User: Which surface of the target does this nanobody cover? The target is a polyketide cyclase / dehydrase and lipid transport protein from Mycobacterium aquaticum, possibly just one domain of it.

Target: MIEIGSRKRNLPAPPHVVFHDLVSPRSAGVRSWLHLLDDEVAPDVLERQESGHVVWSSLWPRRVDARITFELRQGGPGGGTDLRWTLTVDEPAPDESLTGHMRKRINTLIHAKLRYTYGQ

Starting nanobody: DVQLQASGGGSVQAGGSLRLSCVASQNILRFYAMGWYRQVPGSQRERVALIAKDLILYAGSVEGRFTISRDNAKNSIYLQMNNLKPEDSAVYYCRAYGVRSYWGQGTQVTVSS

Structure prediction before any mutation:
Amino acid sequence: MIEIGSRKRNLPAPPHVVFHDLVSPRSAGVRSWLHLLDDEVAPDVLERQESGHVVWSSLWPRRVDARITFELRQGGPGGGTDLRWTLTVDEPAPDESLTGHMRKRINTLIHAKLRYTYGQ
Amino acid sequence: DVQLQASGGGSVQAGGSLRLSCVASQNILRFYAMGWYRQVPGSQRERVALIAKDLILYAGSVEGRFTISRDNAKNSIYLQMNNLKPEDSAVYYCRAYGVRSYWGQGTQVTVSS
């Protein structure tokens, strides 16, 4: 299993709120922030540790072996949550185009869609 | 700690049928997906079929001829292969996707013209 992407950003919500949203990404029903493309599937939560980490199964049937690990830490002086996502796959790695697409999709879902639910 | 045992391979003439089985050593409900792959010498393994909770996919070369199914009570998945062609000759592997991914041992399928 190899890492093919990772990014750390601050989210303007406490760790327990971010954790809840990651383990129940569709609990809000029709206003779900998890806007999947037509070729994507909803993840299963494979592992969870309260306000510490969450592991998702792949969003992509083309690479069903992918895993997305979220690590959560209390934000520094500015507050919120420092969230790191890490994308891993089994060997061999996808080509550069698919790898780039997968990384971009995680960023959009987490650092645009999810983040916007927290407002200011 | 998970073992997958594939069986049901063999030799058959073109147009014939075979049914592959893959038995897991643990409850297959813990896997979010399972599938069948095949490999000819000198090539990479290719996915033939995938089964998940709300999704079944086939490689284009086998669609309409192969059917993947799952029997949770028997901790098994199957691949029914109909109208077999010489191009289907390969070693077939099952795979399971959970917290970790697992491969089964291969089973040889040989289709003669």

Expert: It covers a patch of loop and strand, with nonpolar Leu46, Pro61 and Val64 among charged Glu47, Asp65, Arg67 and Asp90. Nanobody numbering here is simply sequential. None of these binders has been made or tested; structures and binding effects alike are predictions.

User: The binder's Ala52, in CDR2, has no steady contact with the target. Is Ala52Leu a predicted gain or loss?

Expert: Seemingly a gain, making this the best design so far. Leu52 reaches the target's Val41, Pro61 and Val64, probably burying nonpolar surface that alanine leaves uncovered. The neighbouring binder residue Lys53 also gains a salt bridge to the target's Asp44.

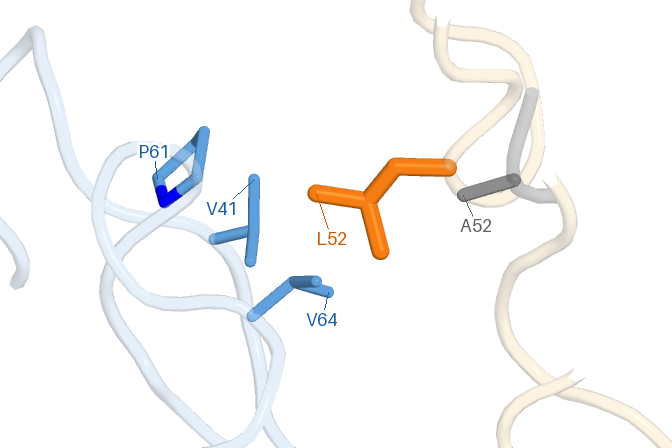
Ala52Leu beside Val41, Pro61 and Val64, with the old side chain gray, the new one orange and target residues blue. Here and below, any dashes link polar atoms that lie close in one sampled model; some don't hold up in repeat predictions, and the text doesn't count them.

User: Leu52 now covers that patch, and Arg95 in CDR3 forms a salt bridge with the target's Asp90. Does Leu52Val+Arg95His leave binding unchanged?

Expert: No, predicted binding falls sharply. Val52 retains only Val41, His95 makes no steady contact, and the binder's Ser101 loses its hydrogen bond to the target's Arg67. Histidine, shorter and mostly neutral, is a poor substitute for arginine, but either change could contribute.

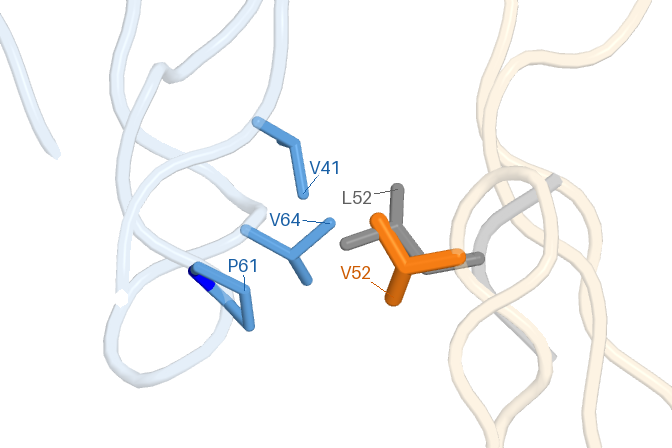
Leu52Val with target residues Val41, Pro61 and Val64.

User: Val99 in CDR3 rests against the target's Glu47. Is the binder worse after Val99Leu?

Expert: No, it is predicted to bind better, and Leu99 joins Leu52 in the best design so far. It still touches Glu47 and also reaches the target's Val55, while its backbone hydrogen-bonds to Arg67. The longer side chain probably covers more of these strands.

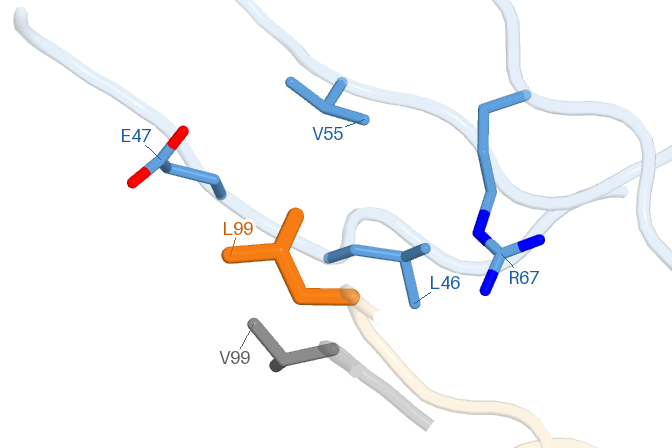
Val99Leu with target residues Leu46, Glu47, Val55 and Arg67.

User: Ala33 in CDR1 grazes the target's Val64, and Arg95 pairs with Asp90. Where does Ala33Leu+Arg95His land relative to the best design so far?

Expert: Far below it in the predictions, with no reliable placement on the target. Leucine may crowd the interface and histidine may forfeit the salt bridge, but this variant cannot separate the two.

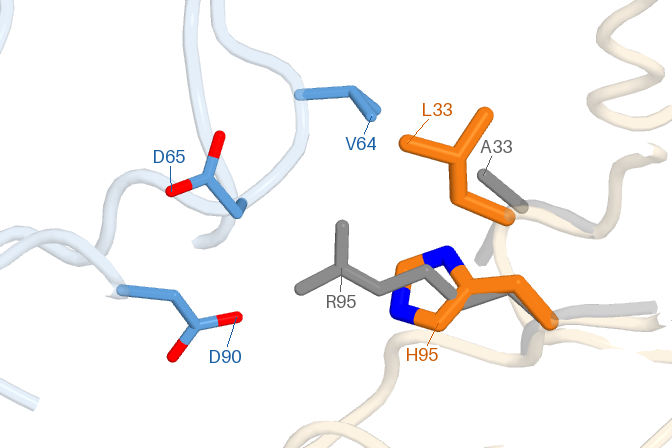
Ala33Leu+Arg95His laid onto the earlier design's pose, with target residues Val64, Asp65 and Asp90.

User: Besides Arg95's bridge to Asp90, the binder's Gly98 hydrogen-bonds through its backbone to the target's Arg67. Should Arg95Lys+Gly98Ser keep, gain or lose binding?

Expert: It is predicted to gain, and both changes are carried forward. Lys95 preserves the salt bridge and Ser98 the backbone bond, while the binder's Tyr32 stops leaning on Arg67. These contacts don't explain the gain, and neither change can be credited alone.

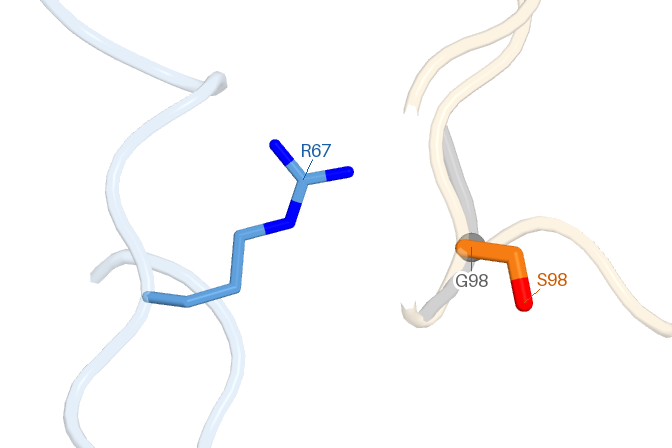
Gly98Ser with the target's Arg67.

User: Tyr97 in CDR3 lies against the target's Val64 and Asp65. If I introduce Tyr97Arg, what happens to binding?

Expert: Predicted binding decreases steeply, and the complex has no dependable arrangement. Arginine might seem suited to Asp65, but a flexible, charged chain probably cannot replace a flat ring lying over Val64.

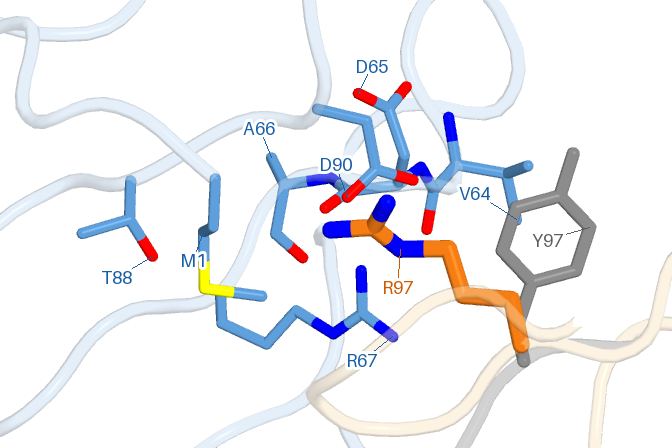
Tyr97Arg laid onto the earlier design's pose, with target residues including Val64, Asp65, Arg67 and Asp90.

User: Ser101 in CDR3 hydrogen-bonds to the target's Arg67 and Asp90. Is Ser101Trp a gain or a loss?

Expert: A large predicted loss, with no settled position for the binder. Tryptophan removes the hydroxyl, and its rigid bulk probably fits poorly between these charged side chains.

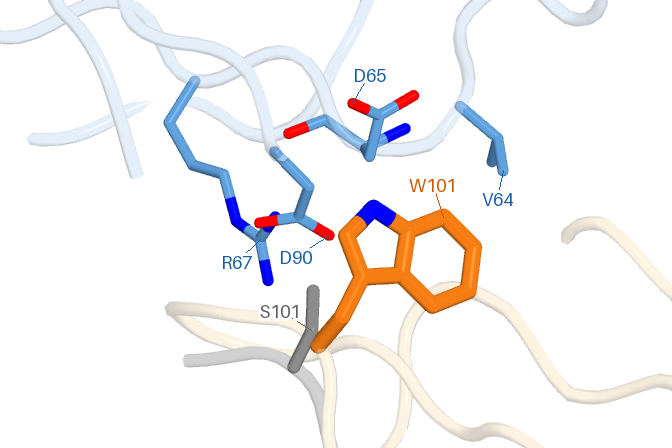
Ser101Trp laid onto the earlier design's pose, with target residues Val64, Asp65, Arg67 and Asp90.

User: Leu52 contacts the target's Val41, Pro61 and Val64. Does Leu52Val alone leave binding unchanged?

Expert: Yes, predicted binding is about the same, so Leu52 stays. Valine gives up Val41 but holds Pro61 and Val64, while the binder's Leu57 meets Pro61 and Leu99's backbone bonds to Arg67. A smaller branched side chain apparently suffices. That points to Arg95His as the main problem in the earlier pairing, although the surrounding design has since changed.

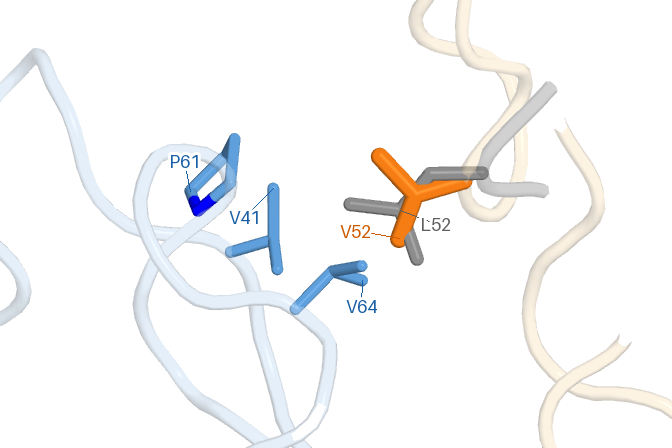
Leu52Val with target residues Val41, Pro61 and Val64.

User: Ser98's backbone bonds to the target's Arg67, and Ser101 bonds to Arg67 and Asp90. Is the binder worse after Ser98Gly+Ser101Ala?

Expert: Yes, it is predicted to bind much worse. Gly98 keeps the backbone bond, but Ala101 only brushes its partners. Elsewhere in the binder, Tyr32 returns to Arg67, Leu99 leaves Val55, and Arg100 loses a backbone bond to Arg67. The missing hydroxyl at 101 is a plausible cause, though the reversion at 98 may contribute.

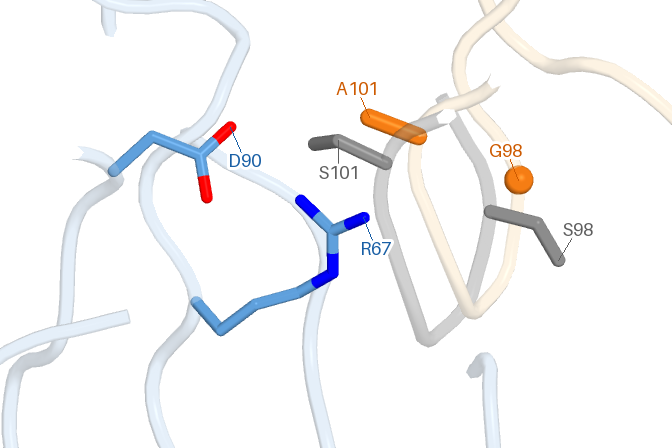
Ser98Gly+Ser101Ala with target residues Arg67 and Asp90.

User: Starting again from Ser101 and its bonds to Arg67 and Asp90, where does Ser101Gly land?

Expert: Below the best design so far, by prediction. Glycine makes only faint contact with Arg67, and a backbone bond gained between Leu99 and Arg67 does not compensate. Since glycine adds no bulk, this suggests that serine's hydrogen bonds matter in themselves.

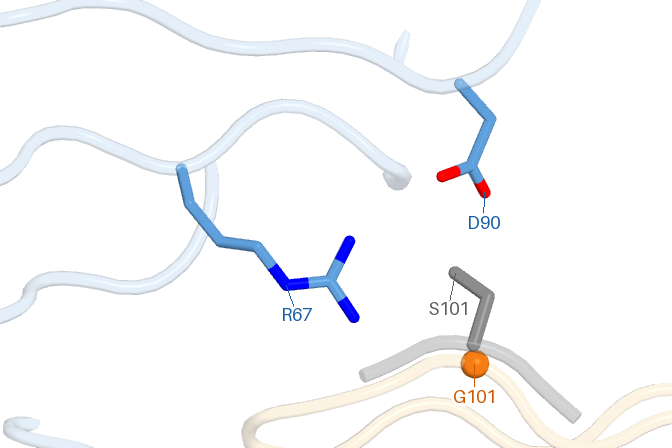
Ser101Gly with target residues Arg67 and Asp90.

User: Is Ser101Arg, replacing that same link to Arg67 and Asp90, expected to keep, gain or lose binding?

Expert: It is expected to lose binding. Arg101 forms a salt bridge with Asp90, touches the target's Met1 and Asp65, and bonds to Asp65's backbone, but it also brings positive charge close to Arg67. The binder's Leu99 shifts from Val55 to Leu46, Arg100 loses its backbone bond, and Tyr32 and Leu57 pick up Arg67 and Pro61 respectively. Repulsion and rearrangement probably outweigh the added contacts.

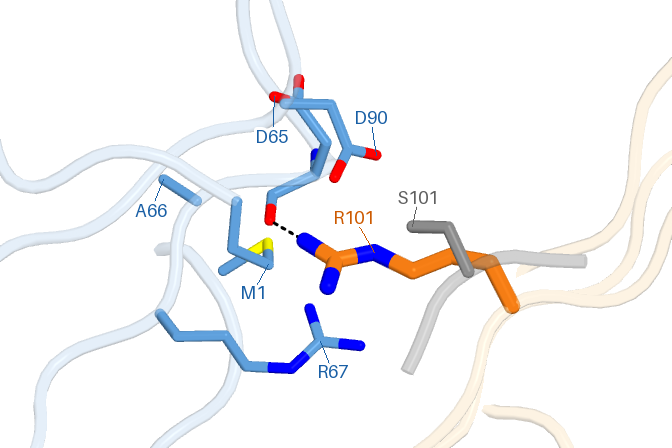
Ser101Arg with target residues Met1, Asp65, Ala66, Arg67 and Asp90.

User: Tyr97 covers the target's Val64 and Asp65. What happens to binding with Tyr97Pro?

Expert: It decreases greatly in the predictions, and the binder's placement becomes uncertain. Proline lacks tyrosine's broad face and restricts the backbone, which may distort the stretch of CDR3 that holds Arg67.

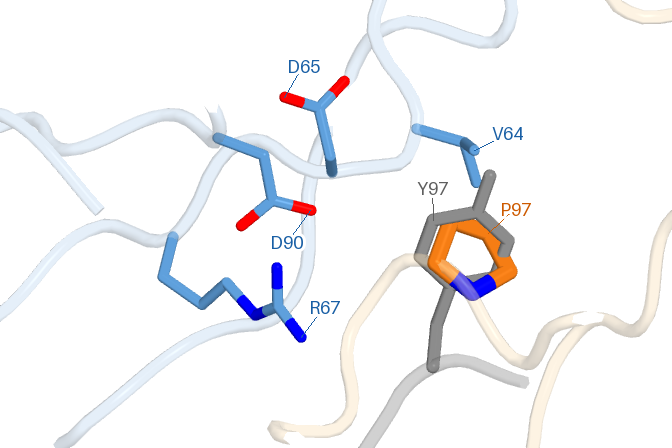
Tyr97Pro laid onto the earlier design's pose, with target residues Val64, Asp65, Arg67 and Asp90.

User: The binder's Ala33 only skims the target's Val64. Is Ala33Val a gain or a loss?

Expert: Seemingly a heavy loss, with no trustworthy model of the complex. Together with the variant containing Leu33, this suggests there is little room here, either against the target or within the nanobody. A light contact need not mean a gap to fill.

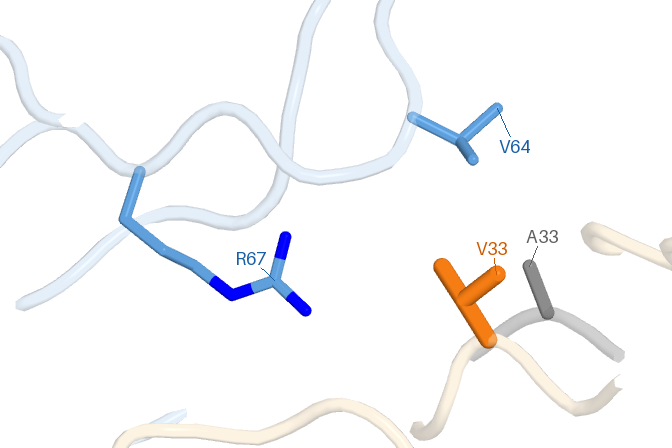
Ala33Val with target residues Val64 and Arg67.

User: Ser98 holds the target's Arg67 through its backbone. Does Ser98Ile leave binding unchanged?

Expert: No, computed binding goes far down, and no convincing binding geometry emerges. Glycine and serine both support the backbone bond, so bulky, branched isoleucine may crowd the site or disfavor the loop shape it requires.

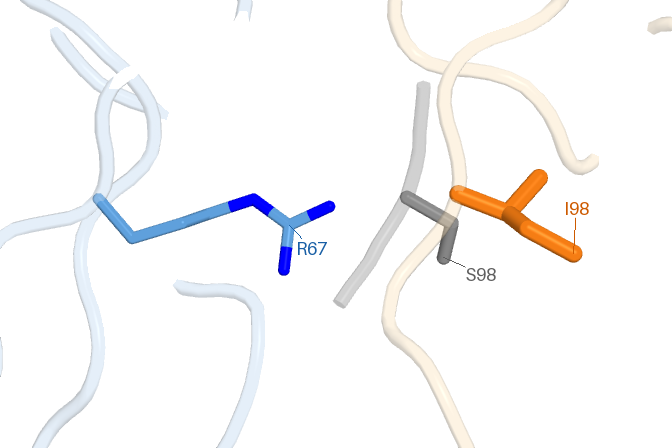
Ser98Ile with the target's Arg67.

User: Lys95 pairs with the target's Asp90, and Leu99 sits against Glu47 and Val55. Is the binder worse after Lys95Tyr+Leu99Glu?

Expert: Yes, far worse by prediction, and where it sits is unresolved. Tyrosine cannot form the salt bridge, and glutamate would put negative charge beside Glu47. Either could account for the loss.

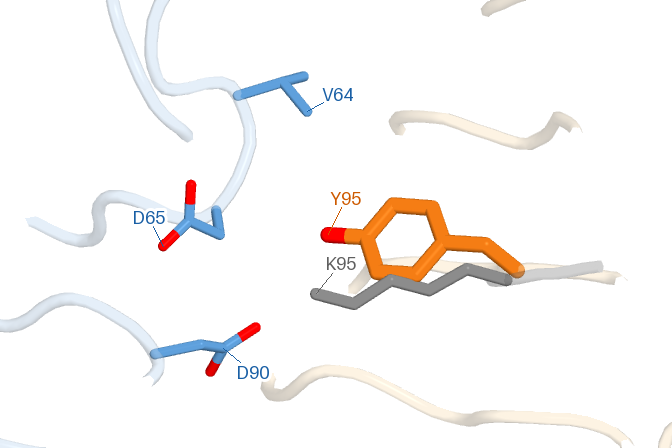
Lys95Tyr laid onto the earlier design's pose, with target residues Val64, Asp65 and Asp90.

User: With Lys95 bridging to Asp90 and Tyr97 against Val64 and Asp65, where does Lys95Arg+Tyr97Asp land?

Expert: Far below the best design so far in predicted binding. Arg95 keeps the salt bridge, but Asp97 hardly reaches Val64, Asp65 or Arg67. The binder's Leu52 also loses Val64, and Arg100 loses its backbone bond. Arginine serves at 95 in earlier designs, so the likelier cause is trading the ring for a short acid near Asp65, though that change is not isolated.

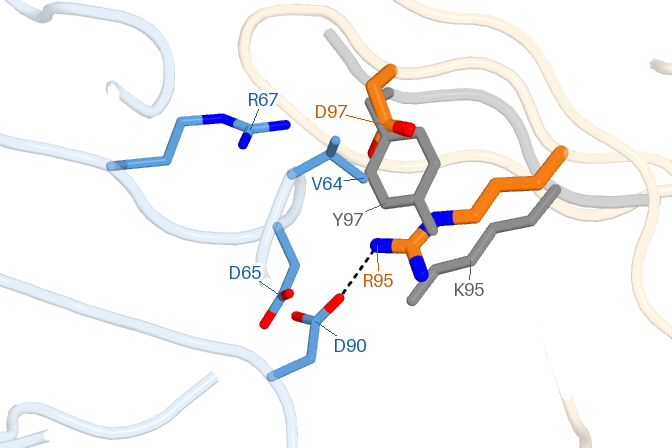
Lys95Arg+Tyr97Asp with target residues Val64, Asp65, Arg67 and Asp90.

User: Which design is best overall, and what does this target want from a binder?

Expert: The best carries Ala52Leu+Arg95Lys+Gly98Ser+Val99Leu. It is predicted to bind far better than the start, with a confidently modelled interface.

Final nanobody: DVQLQASGGGSVQAGGSLRLSCVASQNILRFYAMGWYRQVPGSQRERVALILKDLILYAGSVEGRFTISRDNAKNSIYLQMNNLKPEDSAVYYCKAYSLRSYWGQGTQVTVSS

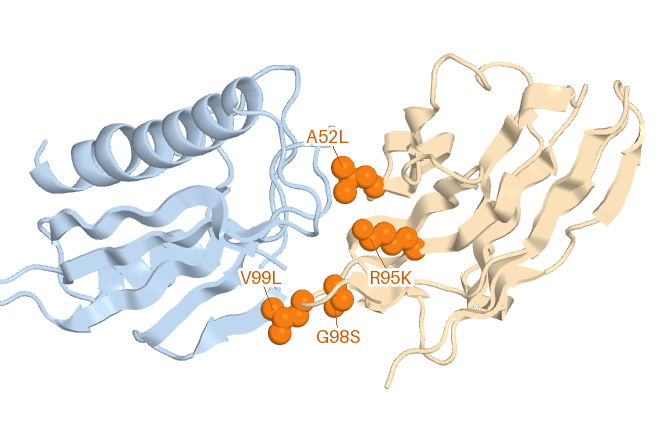
The whole final complex, with the target pale blue, the binder pale orange and side chains that differ from the start as orange spheres.

The predictions favor nonpolar cover around the target's Pro61 and Val64, with leucine or valine at binder position 52 and tyrosine at 97. Leucine at 99 extends that cover to Val55. The binder's Tyr32, Arg47, Leu50, Lys53 and Leu55 also contact the target, but no variant changes them.

On the polar side, the predictions favor lysine or arginine at 95 for the target's Asp90, a small residue at 98 whose backbone can hold Arg67, and serine at 101 to link Arg67 and Asp90. They disfavor enlarging Ala33, adding bulk at 98, giving up Tyr97's ring or Ser101's hydroxyl, losing the positive charge at 95, and placing like charges beside the target's own.